Engineer: The target is a helix-turn-helix type 11 domain-containing protein from Burkholderiales: MSMPAHDRLLAILSRNHIGLANAISGDALAKQMGCGARTIRALVLKLRENAVAVCGRPETGYYIANTAEEVDATCKLLETHGLHQLAVAARLRKTTLPELLGQLHLNT

The starting binder is an antibody Fv: VH: QVQLVQSGAEVKKPGASVKVSCKGSGYTFTNSNIHWVRQAPGQRLEWIGEIIVRVRIKYYNQKFKGRVTLTVDISASTAYMELSSLRSEDTAVYYCARTLNNPDIDGILDVWGQGTLVTVSS VL: DVVMTQSPLSLPVTPGEPASISCRSSYSLTDGDGNSYLNWYLQKPGQSPQLLIYGASNRASGVPDRFSGSGSGTDFTLKISRVEAEDVGVYYCMQFFVTEATFGQGTKVEIK

Co-folded model of the target and the binder:
């Protein structure tokens, strides 16, 4: 099988599930794709890593952001999570977040 | 009453670019996706790409990688396909076609434009 | 990259006779719910393509009962129970299971 599963998920979401009202549950996606719910969560992460604004969660449903507000909310959640993880890493290295970002060559 | 009207025929030299327009009317343009399909003289239909109008997500046939750009102007209800670095084998009729963004309607190209002949000759 | 293969590529028919066109894909187009991402289009001479069948087996609005589609997985068939003169043209299957959609080669139906 050379067909990337995240490409199939993107086709499903982008063509049929734009906006909150058109959300599809993780279980329905798993059935449609012939895979487990854990696989759906991993594929959603993959899409988000490729800059696709997949909103929602497995139990309430996934959708592609329809409004600028939904895109912004999704981005803010990701940014906050990322900064929290880097802050934890800085504390473990006994350094500050700005110093860690400089060491990783992460310019803002 | 739903229709897609494309821009007129174009004659281009090799190496140039062409931009074909596709204006939708009789429906809510942002509730649709626009596909582009071409047909060289005497040849099969060839899918070029798709733009998901509402969110501007774009998919391309890898054959055209780096040469095709799909855009939309929502206020004008118009989609555009630009093909660069033209070659003689790009001579074809270029069609736009729509499908509606609806979980109950699955990937249907139900309305097609009239086609735009692009001729590439030196 | 899903490869779509049609057969036959040329189909001369006598009016009133049945016609059958095969479309095969290199990958299953049928999802876990049983929905098939396969459509059929007809391009009549000098015209833009028009939708005939969607989801492998559903006739589009205004398409006569003599047209029917069937199949699942990787094998699909379009049948015309009795070919009429207005049915001449090139028939294409198209998959849209993945982001890069693909047409078959086309089957030219003509009156002999």
């Amino acid at each position: 099988m050379s067909m990337p599963a995240h490409d199939r998920l993107l086709a499903i979401l982008s063509r049929n599930h734009i906006g909150l009202a058109n959300a599809i549950s993780g279980d329905a996606l798993a059935k449609q794709m012939g895979c487990g719910a854990r696989t759906i969560r991993a594929l959603v992460l993959k899409l988000r890593e490729n800059a696709v604004a997949v909103c929602g969660r497995p139990e309430t449903g996934y959708y592609i952001a329809n409004t600028a507000e939904e895109v912004d909310a999704t981005c803010k959640l990701l940014e906050t999570h990322g900064l929290h993880q880097l802050a934890v890493a800085a504390r473990l290295r006994k350094t500050t977040l700005p110093e860690l970002l400089g060491q990783l060559h992460l310019n803002t | 009453q739903v229709q897609l009207v494309q821009s007129g025929a174009e004659v281009k030299k090799p190496g140039a670019s062409v931009k074909v327009s596709c204006k939708g009317s009789g429906y809510t343009f942002t509730n649709s996706n626009i596909h582009w399909v071409r047909q060289a003289p005497g040849q099969r239909l060839e899918w070029i790409g798709e733009i998901i109008v509402r969110v501007r997500i774009k998919y391309y046939n890898q054959k055209f990688k780096g040469r095709v750009t799909l855009t939309v102007d929502i206020s004008a209800s118009t989609a555009y396909m630009e093909l660069s670095s033209l070659r003689s084998e790009d001579t074809a009729v270029y069609y736009c076609a729509r499908t509606l963004n609806n979980p109950d309607i699955d990937g249907i190209l139900d309305v097609w434009g009239q086609g735009t002949l692009v001729t590439v000759s030196s | 990259d899903v490869v779509m293969t049609q057969s036959p590529l040329s189909l001369p028919v006598t009016p009133g006779e049945p016609a059958s066109i095969s479309c095969r894909s290199s990958y299953s187009l049928t999802d876990g719910d049983g929905n098939s991402y396969l459509n059929w289009y007809l391009q009549k001479p000098g015209q833009s393509p028009q939708l005939l069948i969607y989801g492998a087996s559903n006739r589009a609005s205004g398409v006569p009962d003599r047209f029917s589609g069937s199949g699942s997985g990787t094998d699909f068939t379009l049948k015309i129970s009795r070919v009429e003169a207005e049915d001449v043209g090139v028939y294409y299957c198209m998959q849209f299971f993945v982001t890069e959609a693909t047409f078959g080669q086309g089957t030219k139906v003509e009156i002999k």

Where do they meet?

Analyst: All structures and outcomes here are computed predictions, with no assay behind them. H: and L: mark the binder's heavy and light chains, each numbered sequentially, and target residues have no prefix.

The site centres on a helical stretch from D7 to N16. R15 forms a salt bridge with H:E50 and hydrogen bonds with the CDR-L3 backbone. CDR-H2 covers L10, S14 and the loop residues I18, I64 and N66, while CDR-L1 meets M3, R8, K31 and Q32. Each step is compared with the reference, meaning the best design so far.

Engineer: What does H:P103S do in CDR-H3?

Analyst: Predicted affinity falls. The proline rests against N16, and the serine variant has no reliable pose. Proline restricts the backbone, so it may help hold this loop in shape.

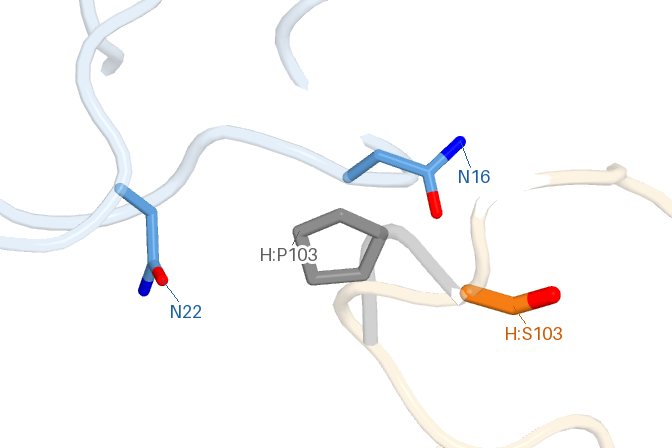
H:P103S near N16 and N22, with the old side chain gray, the new one orange and target residues blue. These views use one predicted model apiece and draw its polar contacts as dashes; some don't hold up in repeat predictions, and the text doesn't count them.

Engineer: And L:Y27M, in CDR-L1?

Analyst: It is a poorer predicted binder. Tyrosine lies against M3, whereas the methionine variant cannot be placed with confidence. A flat ring may offer M3 a better surface than a flexible chain does.

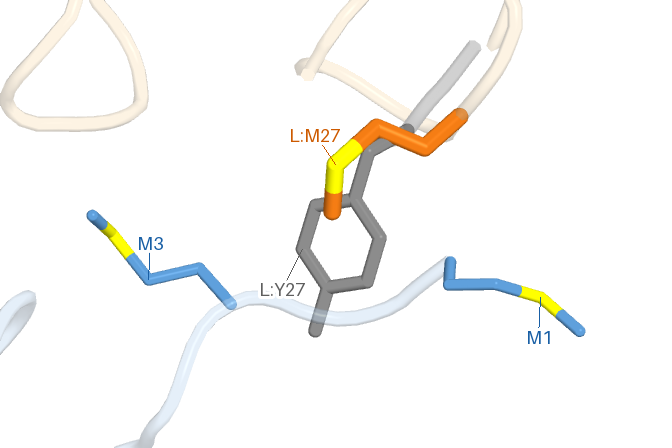
L:Y27M beside the target's M1 and M3.

Engineer: The next step pairs H:R54H in CDR-H2 with L:F97P in CDR-L3. What happens?

Analyst: Predicted affinity falls, and the pose is uncertain. H:R54 touches I18 and hydrogen bonds to N66, while L:F97 meets R8 through packing and a backbone hydrogen bond. Histidine has less reach and proline could bend the loop, but their effects cannot be separated.

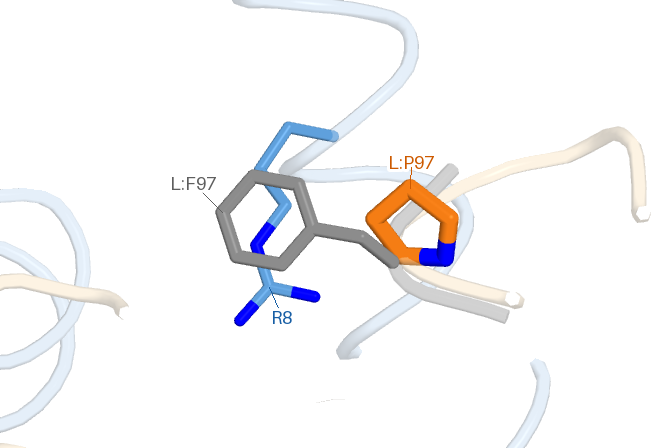
L:F97P near R8, overlaid on the earlier design's pose.

Engineer: What about H:N102S, in CDR-H3?

Analyst: Predicted affinity rises, and this becomes the reference. Asparagine only grazes R15 and N16, but with serine there is a backbone hydrogen bond to N16. Neighbouring H:N101 also gains a hydrogen bond to the S14 backbone and packing against R15 and I18. The benefit seems to come from how the loop settles.

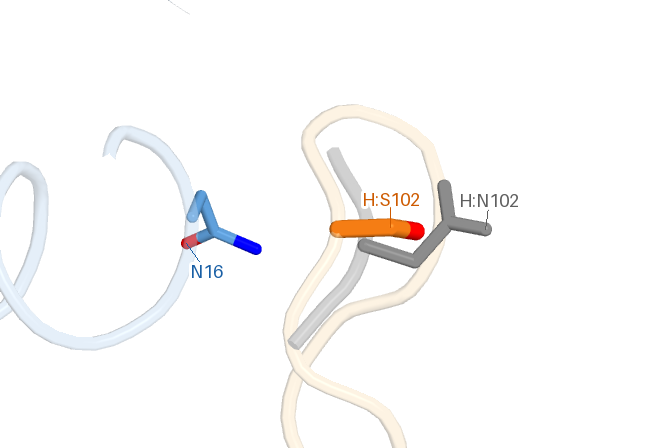
H:N102S beside the target's N16.

Engineer: How do H:E50Q in CDR-H2 and L:Y37D in CDR-L1 fare together?

Analyst: They make a far poorer predicted binder, with no dependable pose. Glutamine removes the charge that pairs with R15. Aspartate removes a ring that lies against R8 and a hydroxyl suited to the hydrogen bonds with R8 and Q32. Either loss could be responsible.

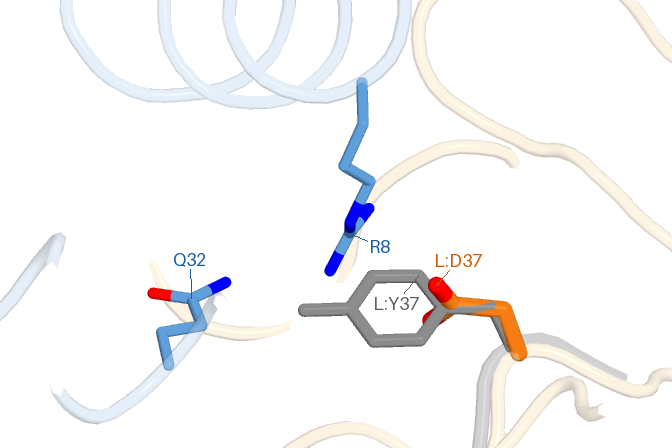
L:Y37D near R8 and Q32, overlaid on the earlier design's pose.

Engineer: What follows from L:D33L, in CDR-L1?

Analyst: Predicted affinity is about level, so the reference stays. Aspartate forms a salt bridge with K31. Leucine instead leans on K31 and Q32, and H:I52 loses its contact with S14. The salt bridge appears dispensable, or the new packing offsets its loss.

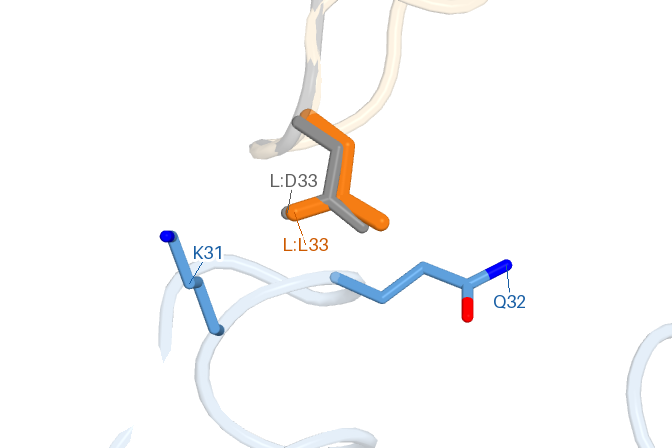
L:D33L with the target's K31 and Q32.

Engineer: And next door, L:G32Y?

Analyst: Predicted affinity falls sharply. The glycine hydrogen bonds to Q32, backbone to backbone, and no trustworthy pose emerges with tyrosine. Such a close approach may leave no room for a ring, or may need backbone angles that favor glycine.

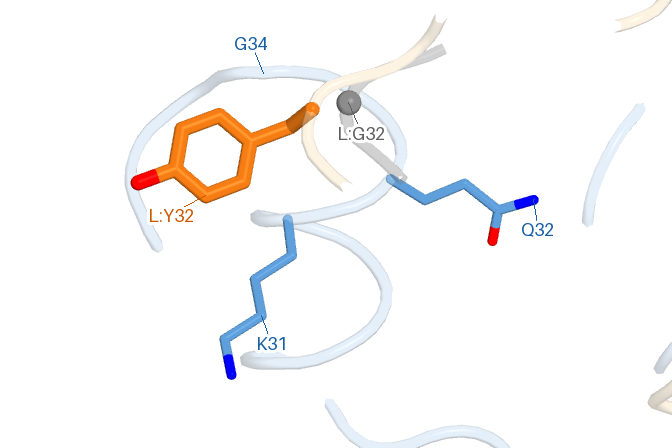
L:G32Y near K31, Q32 and G34.

Engineer: What about two CDR-H3 mutations, H:P103N and H:D106G?

Analyst: That variant is a far poorer predicted binder, and its placement is unclear. In the reference, H:P103 rests on N22 and H:D106 has no consistent target contact. Removing a proline and adding a glycine could both loosen the loop, though neither can be singled out.

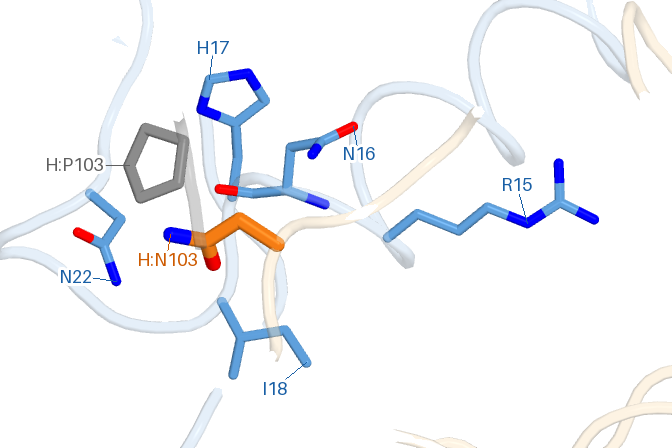
H:P103N near R15, N16, H17, I18 and N22, overlaid on the earlier design's pose.

Engineer: In CDR-H1, what does H:N33Y do?

Analyst: Predicted affinity falls steeply. Asparagine just brushes R15, and the tyrosine variant has no settled pose. A large ring might crowd the residues around R15, but the contacts do not establish that.

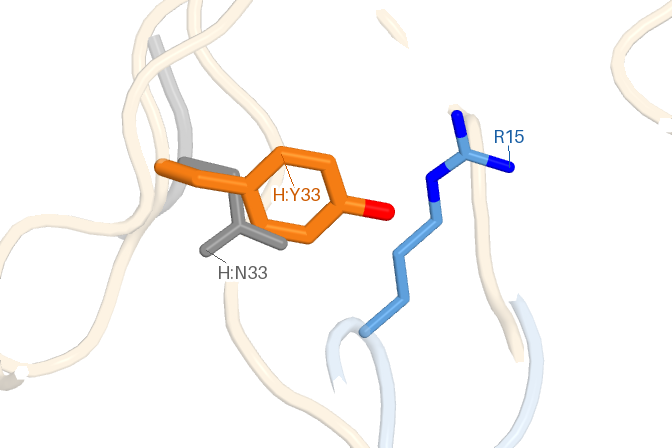
H:N33Y near R15, overlaid on the earlier design's pose.

Engineer: And L:F96L, in CDR-L3?

Analyst: It is a better predicted binder, and the mutation joins H:N102S in the reference. Leucine keeps the backbone hydrogen bond to R15 and adds packing against it. A branched aliphatic side chain may fit alongside the arginine better than the rigid ring.

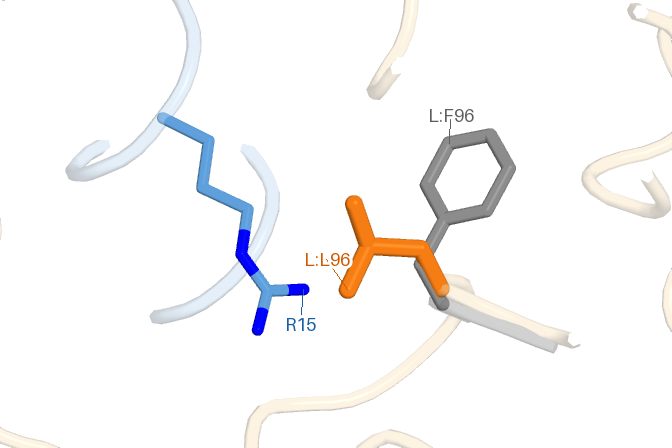
L:F96L beside the target's R15.

Engineer: How does L:G32W compare?

Analyst: Predicted affinity falls a long way. With no credible pose, there is no sign that glycine's backbone bond to Q32 survives. As with tyrosine, bulk or backbone strain is a plausible cause. Small replacements are untested.

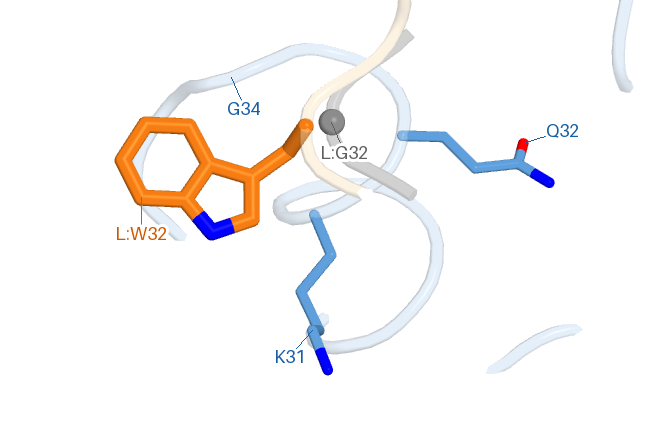
L:G32W near K31, Q32 and G34.

Engineer: What comes of H:I105S in CDR-H3 with L:D33T in CDR-L1?

Analyst: Predicted affinity rises, and both enter the reference. H:S105 keeps isoleucine's backbone hydrogen bond to N16, now with a small polar side chain. L:T33 gives up the K31 salt bridge and sits against both K31 and Q32. Leucine makes those same contacts without a gain, so they do not explain the rise, and neither mutation can take sole credit.

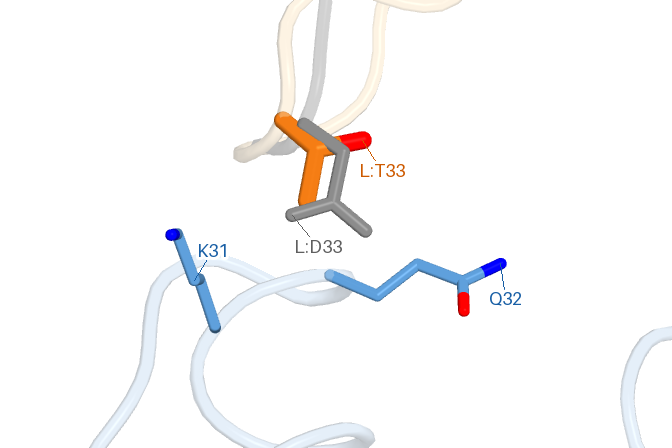
L:D33T with the target's K31 and Q32.

Engineer: And H:E50R together with L:T33V?

Analyst: The result is a far poorer predicted binder with an unresolved pose. Arginine replaces the salt bridge partner of R15 with a like charge, and valine removes the hydroxyl beside K31 and Q32. Repulsion is the more obvious suspect, but this step does not isolate it.

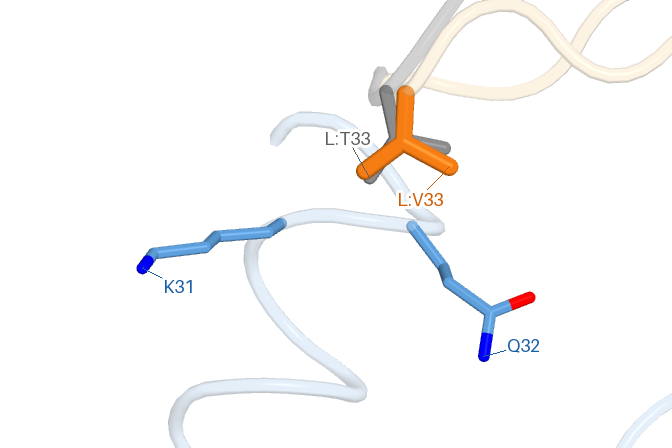
L:T33V with the target's K31 and Q32.

Engineer: What does H:E50D do alone?

Analyst: Predicted affinity falls, although the R15 salt bridge survives. H:N33 and H:Y59 gain hydrogen bonds to the backbones of R15 and L10, respectively, and H:I52 now touches R15. However, H:V55 loses its packing with I64, H:Y59 its packing with L10, and H:S102 its bond to N16. The shorter acid may reach R15 only by shifting the heavy chain.

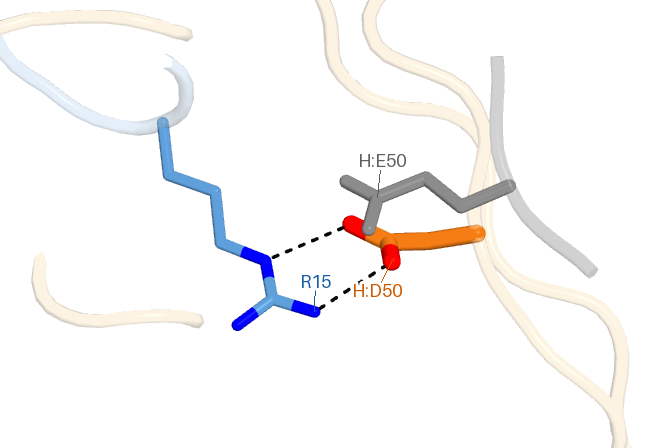
H:E50D beside the target's R15.

Engineer: What about H:N101G, in CDR-H3?

Analyst: That is a poorer predicted binder. Asparagine bonds to the S14 backbone and nestles against R15 and I18, while glycine scarcely reaches R15 and N16. H:S105 also loses its bond to N16, suggesting that the asparagine helps position the loop.

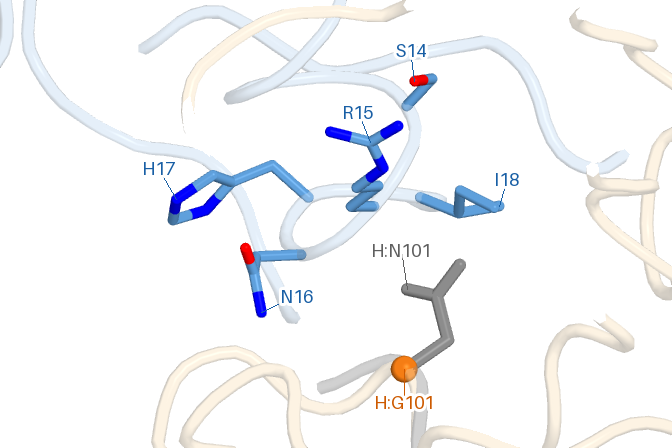
H:N101G near S14, R15, N16, H17 and I18.

Engineer: And its neighbour, H:S102Q?

Analyst: Predicted affinity is essentially unchanged, so serine stays. Glutamine retains the backbone hydrogen bond to N16, and H:N101 adds a bond to that residue's backbone. Since glutamine matches serine, small size is unlikely to explain serine's advantage over asparagine.

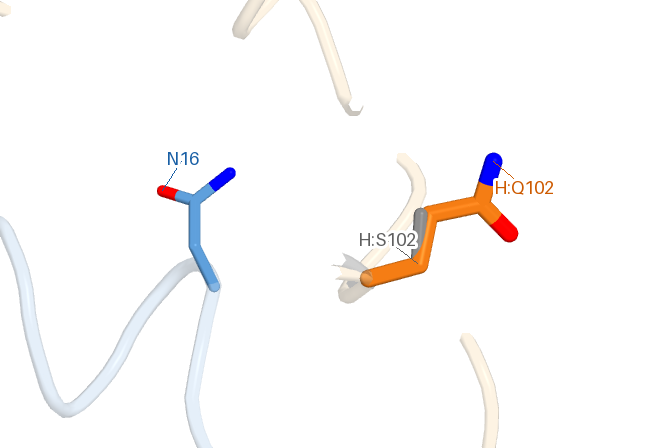
H:S102Q beside the target's N16.

Engineer: Which design ranks highest overall?

Analyst: The one carrying H:N102S, H:I105S, L:D33T and L:F96L. It is a far better predicted binder than the start, with a confidently modelled interface: VH: QVQLVQSGAEVKKPGASVKVSCKGSGYTFTNSNIHWVRQAPGQRLEWIGEIIVRVRIKYYNQKFKGRVTLTVDISASTAYMELSSLRSEDTAVYYCARTLNSPDSDGILDVWGQGTLVTVSS VL: DVVMTQSPLSLPVTPGEPASISCRSSYSLTDGTGNSYLNWYLQKPGQSPQLLIYGASNRASGVPDRFSGSGSGTDFTLKISRVEAEDVGVYYCMQLFVTEATFGQGTKVEIK

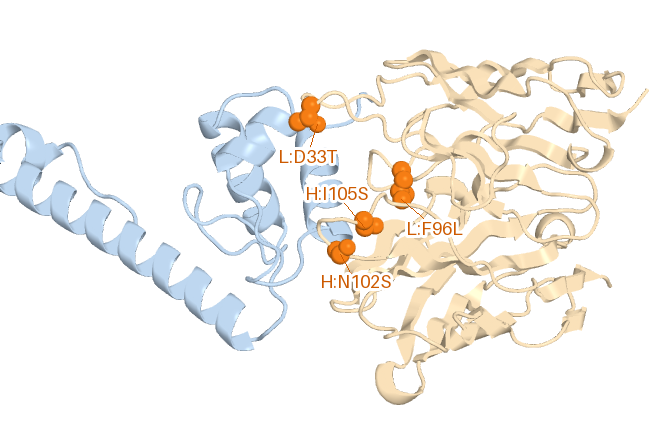
The whole final complex, with the target pale blue, the binder pale orange and side chains that differ from the start as orange spheres.

Engineer: So what does this target want from a binder?

Analyst: The predictions favor surrounding R15, with glutamate at H:50 for charge and reach, leucine at L:96 for packing, and backbone hydrogen bonds from CDR-L3. In CDR-H3 they favor asparagine at H:101, serine or glutamine at H:102 and proline at H:103, with backbone bonds to N16. CDR-L1 does best with tyrosine at L:27 against M3 and glycine at L:32 against Q32. L:33 need not be acidic, and threonine there is favored jointly with serine at H:105.

H:R54, L:Y37 and L:F97 also carry contacts, though they are only varied in paired mutations. The predictions argue against bulky rings at L:32 or H:33, against shortening H:E50 or stripping the side chain from H:N101, and probably against neutralizing or reversing the charge facing R15.